# Mutating a minibinder against a Fusarium Cyanovirin-N domain-containing protein

The target was a Cyanovirin-N domain-containing protein from Fusarium.

Target sequence: MRPLSLLMALLPLSGAVKFELIKGTCDTGFHPEVPGSWSYGLIKRVGDDGCSGCNLQMERSDGVWYGRSPCNPCDGGIIYEFVPNGSGRNIYRAGNRNQIIGHCEGRNGPNSVCNGWNYSCSGAIHYICSVDEC

Starting minibinder: DIFNALVLMTNKELDELYEEVLKLEKDEKMKKILREFYRDYKEEGDAGQSMAFIYLIKKIIEKNLQ

This is the structural model for those sequences.
């Protein structure tokens, strides 16, 4: 490692990570035996493929959304709470409302599409988020 | 809602649920479809595929609990 590269590694990083929160609808239209559609939510890193990321739990009476961090495999990451605040959302670690760790700004798109061989999903970006912990 | 409860399940929890749901479903055509969705969920691994699998599980549970 060159001396300058080592020195840069010692500087504190502005560690904010940006996510897109996507809301839309999926269906399994090529499988007539499984008719139907469902609402889906996705939390993914800005710039990643539209099928990447982790599922977002949205349909709650309190309006709070929950999602696992897409910085790691979805099975083991931080669970975020996305709590409405004005036109945006404050981000907390699930179960810990003592410290805001990020914020989301509202958006109306652009559209986001994710298709596989046995499903089709179409939605839009609803929030762009910045978070201190991944 | 069953669907909302399943969205944050871990892969291990979904694997175990799959085995239980496969036993619950008696229609061989639906069992075949369930196995296909499970295979694709395990092989593809993307968020859309996992949601499609969870949706199918929800439908089978609802059908068999009426």
């Amino acid at each position: 490692m060159r001396p300058l590269s080592l020195l840069m590694a010692l500087l504190p990083l502005s560690g904010a990570v940006k996510f897109e929160l996507i809301k839309g609808t999926c269906d399994t239209g090529f499988h007539p035996e499984v008719p139907g559609s469902w609402s889906y939510g996705l939390i993914k890193r800005v710039g990643d493929d539209g099928c990447s990321g982790c599922n977002l739990q949205m349909e709650r009476s309190d309006g709070v959304w929950y999602g696992r961090s897409p910085c790691n495999p979805c099975d083991g990451g931080i669970i975020y709470e996305f709590v409405p605040n004005g036109s945006g959302r404050n981000i907390y670690r699930a179960g810990n409302r003592n410290q805001i760790i990020g914020h989301c700004e509202g958006r109306n798109g652009p559209n986001s599409v994710c298709n596989g061989w046995n499903y089709s999903c179409s939605g839009a970006i609803h929030y762009i988020c910045s978070v201190d912990e991944c | 809602d069953i669907f909302n409860a399943l969205v944050l399940m871990t892969n291990k929890e979904l694997d175990e649920l799959y085995e239980e749901v496969l036993k619950l479903e008696k229609d061989e055509k639906m069992k075949k479809i369930l196995r296909e969705f499970y295979r694709d969920y395990k092989e593809e691994g993307d968020a859309g595929q996992s949601m499609a699998f969870i949706y199918l599980i929800k439908k089978i549970i609802e059908k068999n609990l009426q």

All structures and binding effects here are model predictions, so experiments might show something different.

## Candidate 1: M30H+D40L

M30H+D40L was predicted to boost binding over the starting design. In binder helix 3, D40 had hydrogen-bonded to target W117, whereas L40 rested against target W117 and N118, plausibly because leucine suits an aromatic surface. Binder M30 had grazed target E33 and V34, and H30 made no steady contact in this model. Neither mutation could be credited alone, and the pair became the baseline.

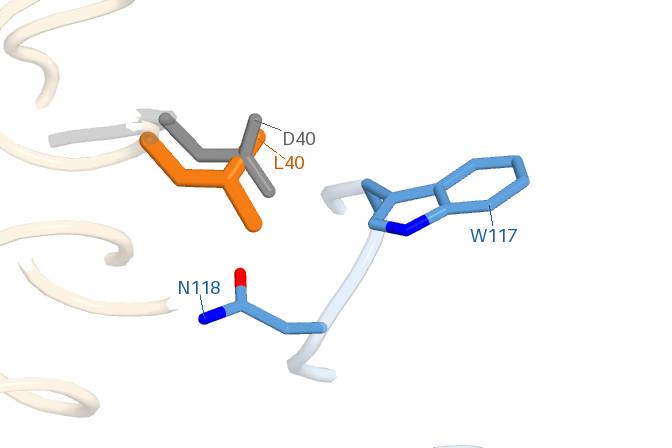
D40L beside target W117 and N118, with the old side chain gray, the new one orange and target residues blue. Each close-up shows one of several predicted models, with close polar atoms joined by dashes; the text counts only contacts that most of the models share.

## Candidate 2: F37Y+L56V

Adding F37Y+L56V was predicted to be advantageous. In binder helix 3, F37 had touched target H31 and N118. Tyrosine kept the N118 contact and hydrogen-bonded to target T28 and the F30 backbone, suggesting that the site rewards a ring with a polar tip. In binder helix 4, the shorter V56 lost leucine's contact with target V34. Both mutations joined the baseline.

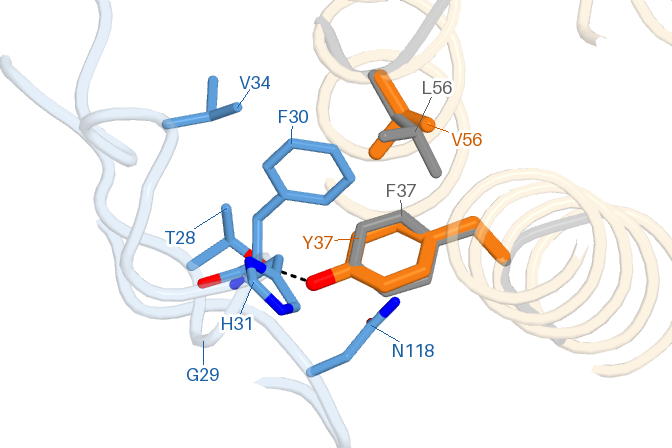
F37Y and L56V with target T28, F30, H31, V34 and N118.

## Candidate 3: H30M+Q49G

H30M+Q49G was predicted to diminish binding, so the baseline stood. In that baseline, binder H30 hydrogen-bonded to target E33, which methionine could only touch. Q49, in binder helix 4, had hydrogen-bonded to target N118 and leaned on Y119, while glycine merely brushed Y119. Either lost bond may have mattered, and glycine also tends to destabilize helices.

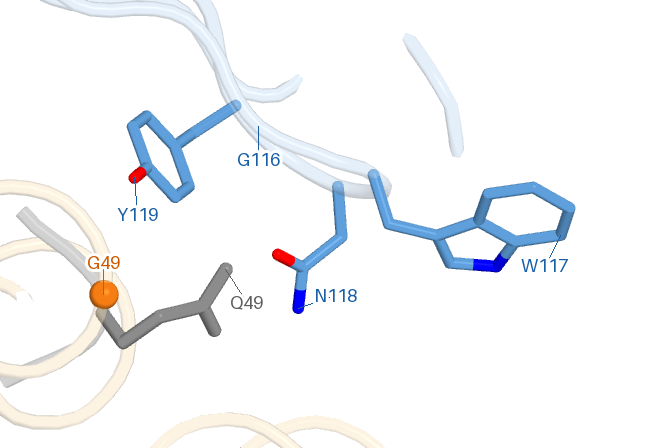
Q49G near target W117, N118 and Y119.

## Candidate 4: E44L+Q49W

Predicted to be severely damaging, E44L+Q49W was dropped. In binder helix 3, leucine lost the hydrogen bond from E44 to target W117. Binder W49 lay against target W117, N118 and Y119 but lacked glutamine's bond to N118. A larger hydrophobic surface apparently could not replace these polar interactions.

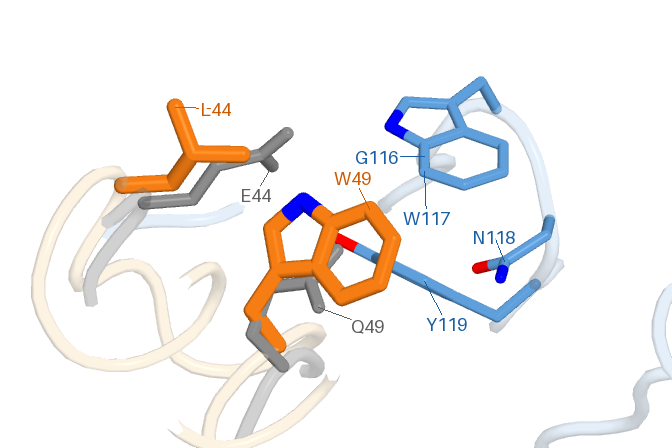
Q49W and E44L beside target W117, N118 and Y119.

## Candidate 5: L8Y+N11K

L8Y+N11K was predicted to diminish binding sharply and was discarded. Binder loop residue L8 had nestled against target Q57 and Y66, with a backbone hydrogen bond to target R68. N11, in binder helix 2, had engaged target D75. The candidate could not be placed reliably, so crowding by the larger tyrosine remained only a possibility.

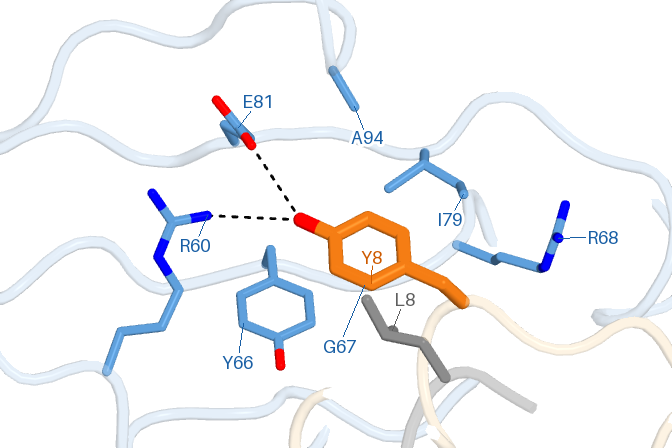
L8Y among target R60, Y66, R68 and I79.

## Candidate 6: N4Y+D46I

The pair N4Y+D46I was predicted to be highly damaging and was not kept. In binder helix 1, N4 had hydrogen-bonded with target Q57 and the E59 backbone, while binder loop residue D46 had bonded to target Y119. Tyrosine adds bulk and isoleucine's side chain cannot hydrogen-bond, but without a dependable model of the complex the cause stayed open.

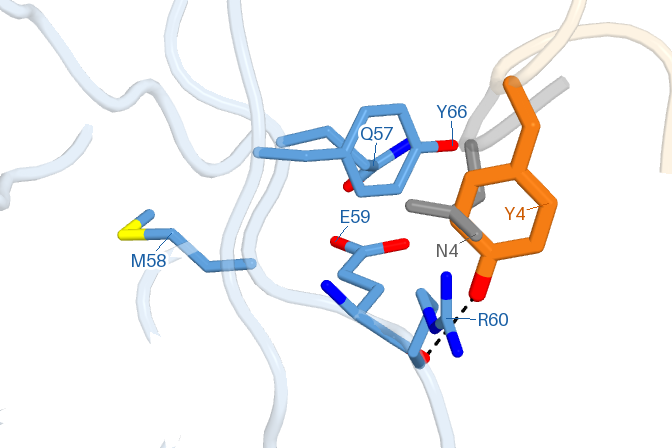
N4Y near target Q57, M58 and E59.

## Candidate 7: N11R+Y55S

With N11R+Y55S, binding was predicted to diminish, leaving the baseline unchanged. Binder R11 preserved asparagine's contacts with target D75. In binder helix 4, Y55 had covered target T28, G36 and W38. Serine still touched W38 and hydrogen-bonded to it and to T28, but those bonds may not have repaid the loss of the ring's broad surface.

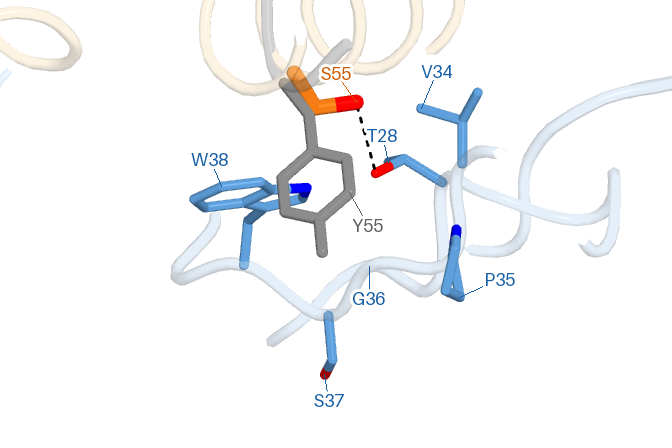
Y55S with target T28, G36 and W38.

## Candidate 8: L8R+N11Y

L8R+N11Y was predicted to be very damaging and was set aside. It put a long, charged side chain where binder L8 had met target Q57 and Y66, and a bulky ring where binder N11 had met target D75. The binder's placement became uncertain, so no new contacts could explain the result.

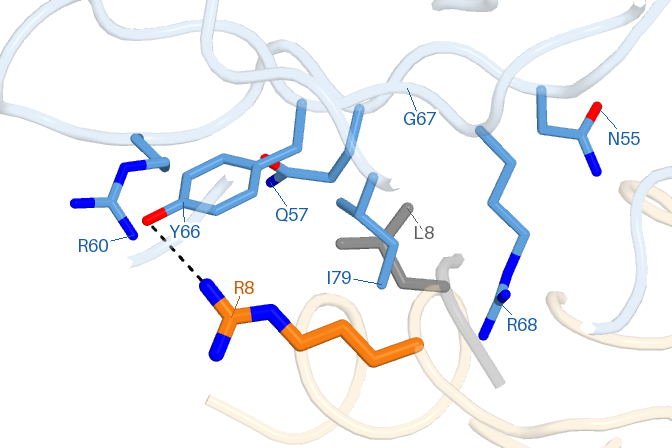
L8R near target Q57, Y66 and R68.

## Candidate 9: L8G+K12Y

Binding was predicted to diminish greatly with L8G+K12Y, and the baseline remained. Binder G8 lost leucine's contacts with target Q57, Y66 and R68. Position 12, in binder helix 2, only skimmed target D75 as either lysine or tyrosine. The missing leucine was thus the likelier cause, perhaps compounded by a more flexible loop.

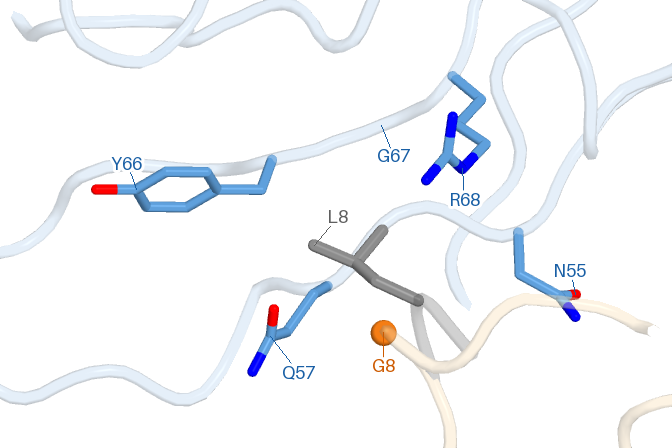
L8G beside target Q57, Y66 and R68.

## Candidate 10: T10Y+K59M

T10Y+K59M, predicted to be strongly damaging, was not carried forward. Binder loop residue T10 had sat against target D75, while K59 in binder helix 4 had no lasting target contact. Tyrosine may have been too large for the loop site, though no trustworthy arrangement of the complex emerged to support that idea.

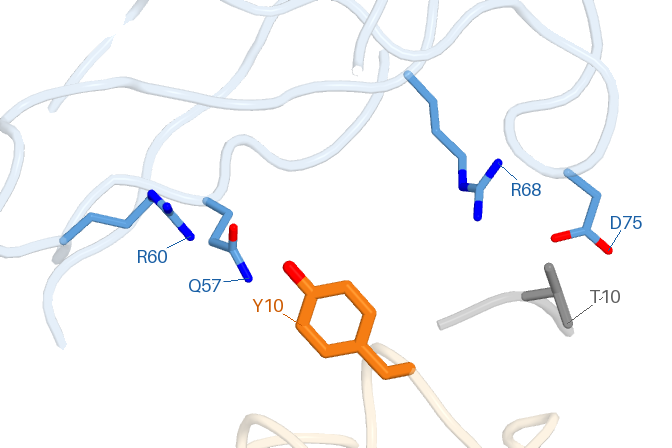
T10Y, with the candidate laid onto the baseline's pose, near target Q57, R60, R68 and D75.

## Candidate 11: E44D+Q49N

E44D+Q49N was predicted to diminish binding and was dropped. Each mutation kept the functional group but shortened the side chain by one carbon. Binder D44 lost glutamate's hydrogen bond to target W117, and binder N49 lost glutamine's bond to target N118 while scarcely reaching Y119. Length therefore seemed to matter alongside polarity.

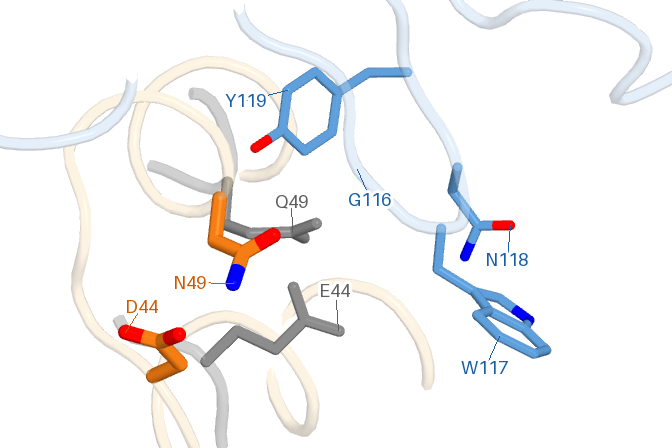
Q49N and E44D with target W117, N118 and Y119.

## Candidate 12: Y37F+D46N

The combination Y37F+D46N was predicted to be damaging, so the baseline held. Binder F37 touched target H31, V34 and N118 but lacked tyrosine's hydrogen bonds to target T28 and the F30 backbone. Binder N46 retained aspartate's bond to target Y119, which made the missing hydroxyl the more plausible explanation.

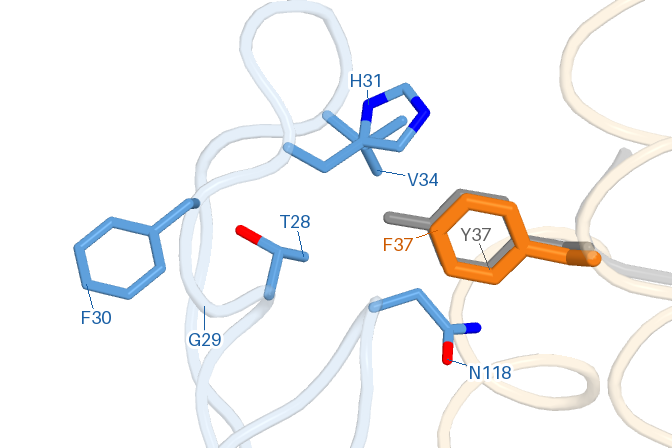
Y37F among target T28, F30, H31, V34 and N118.

## Candidate 13: F3I+N4S

F3I+N4S, both in binder helix 1, was predicted to diminish binding and was not retained. Isoleucine gave up the aromatic contact between binder F3 and target W38. Binder S4 kept asparagine's hydrogen bonds to target Q57 and the E59 backbone but no longer packed against E59. Reduced packing at either position could account for the result.

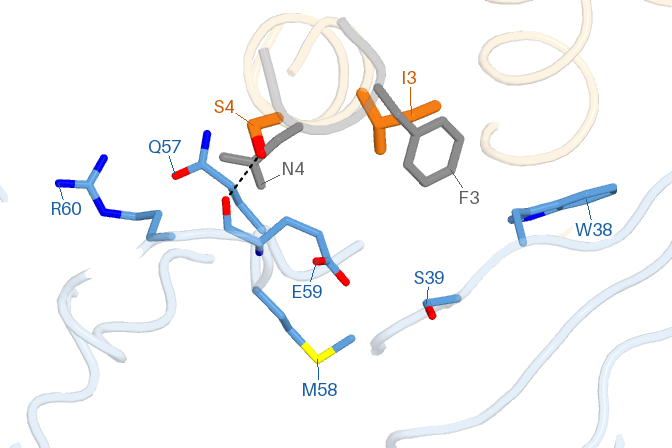
N4S and F3I beside target W38, Q57 and E59.

## Candidate 14: K29W+Y37T

K29W+Y37T was predicted to diminish binding steeply and was discarded. In the baseline's helix 3, K29 had no stable target partner, whereas Y37 reached target T28, F30 and N118. Threonine also has a hydroxyl but was probably too short to do the same, although the modelled complex was too uncertain to show this.

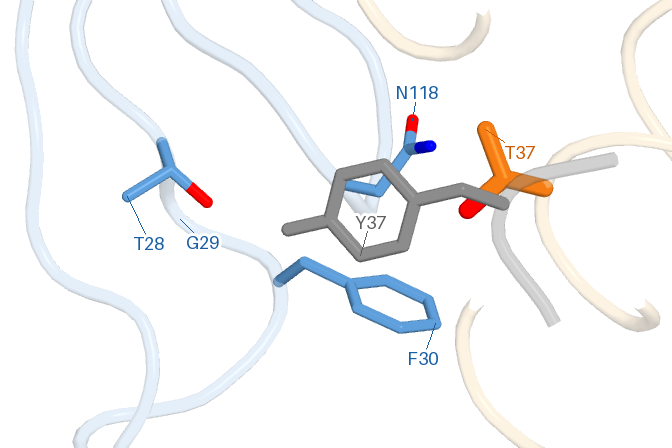
Y37T near target T28, F30 and N118.

## Candidate 15: D46N+M51Q

D46N+M51Q was predicted to boost binding and entered the baseline. In binder helix 4, M51 had rested on target W38 and N55. Glutamine kept those contacts, reached target Y40, and hydrogen-bonded to target W38, N55 and the G41 backbone. Binder N46 still bonded to target Y119. An amide that satisfied the site's polar groups was the likely source of the gain, though M51Q was never tried alone.

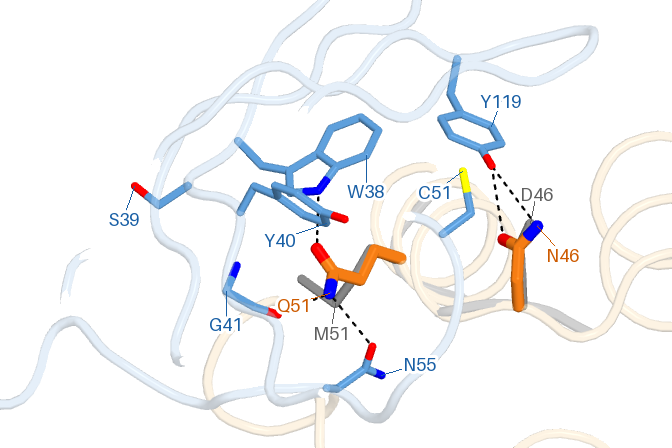
M51Q and D46N with target W38, Y40, G41, N55 and Y119.

## Candidate 16: H30T+I54L

Against that baseline, H30T+I54L was predicted to be damaging and was left out. Binder H30 had pressed against target E33 and hydrogen-bonded to it, while the shorter threonine hardly reached it. Position 54, in binder helix 4, only grazed target N55 before and after, so the histidine seemed the more important loss.

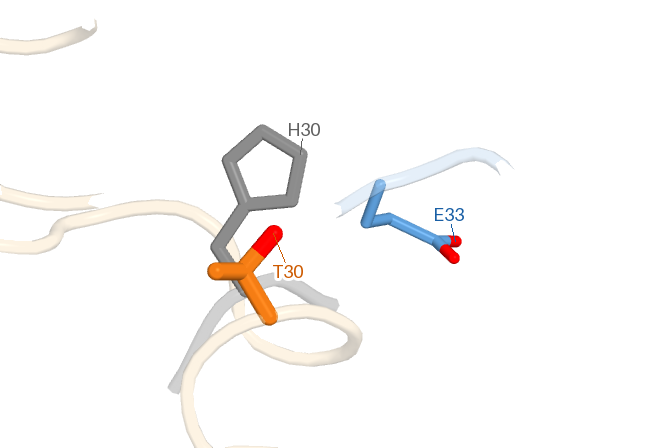
H30T beside target E33.

## The final design: M30H+F37Y+D40L+D46N+M51Q+L56V

Candidate 15, which included the mutations of candidates 1 and 2, was the best overall. Together its mutations were predicted to boost binding greatly over the start, and its interface was modelled with confidence.

Final minibinder: DIFNALVLMTNKELDELYEEVLKLEKDEKHKKILREYYRLYKEEGNAGQSQAFIYVIKKIIEKNLQ

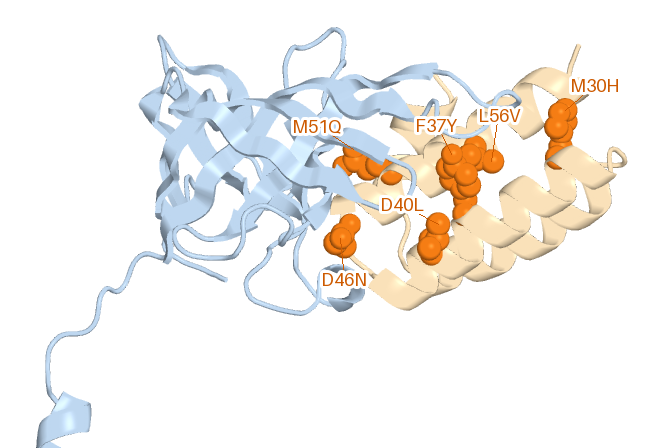
The whole final complex, with the target pale blue, the binder pale orange and side chains that differ from the start as orange spheres.

## What this target wants from a binder

Because mutations came in pairs, preferences at single positions are inferences. For packing, the predictions favored aromatic rings at binder positions 3 and 55 against target W38, leucine at binder position 8 against target Q57 and Y66, and leucine at binder position 40 against target W117 and N118.

They also favored polar side chains long enough to reach their partners. Binder H30 bonded to target E33, binder Y37 to target T28, binder Q49 to target N118, and binder Q51 to target W38, N55 and G41. Either aspartate or asparagine at binder position 46 could bond to target Y119. The favored design retained binder N4 beside target Q57, and binder T10 and N11 beside target D75.

The predictions argued against replacing binder L8, shrinking binder residues 3, 30, 37, 44, 49 or 55, placing large aromatics at binder positions 4, 10, 11 or 49, and making binder positions 44 or 46 hydrophobic.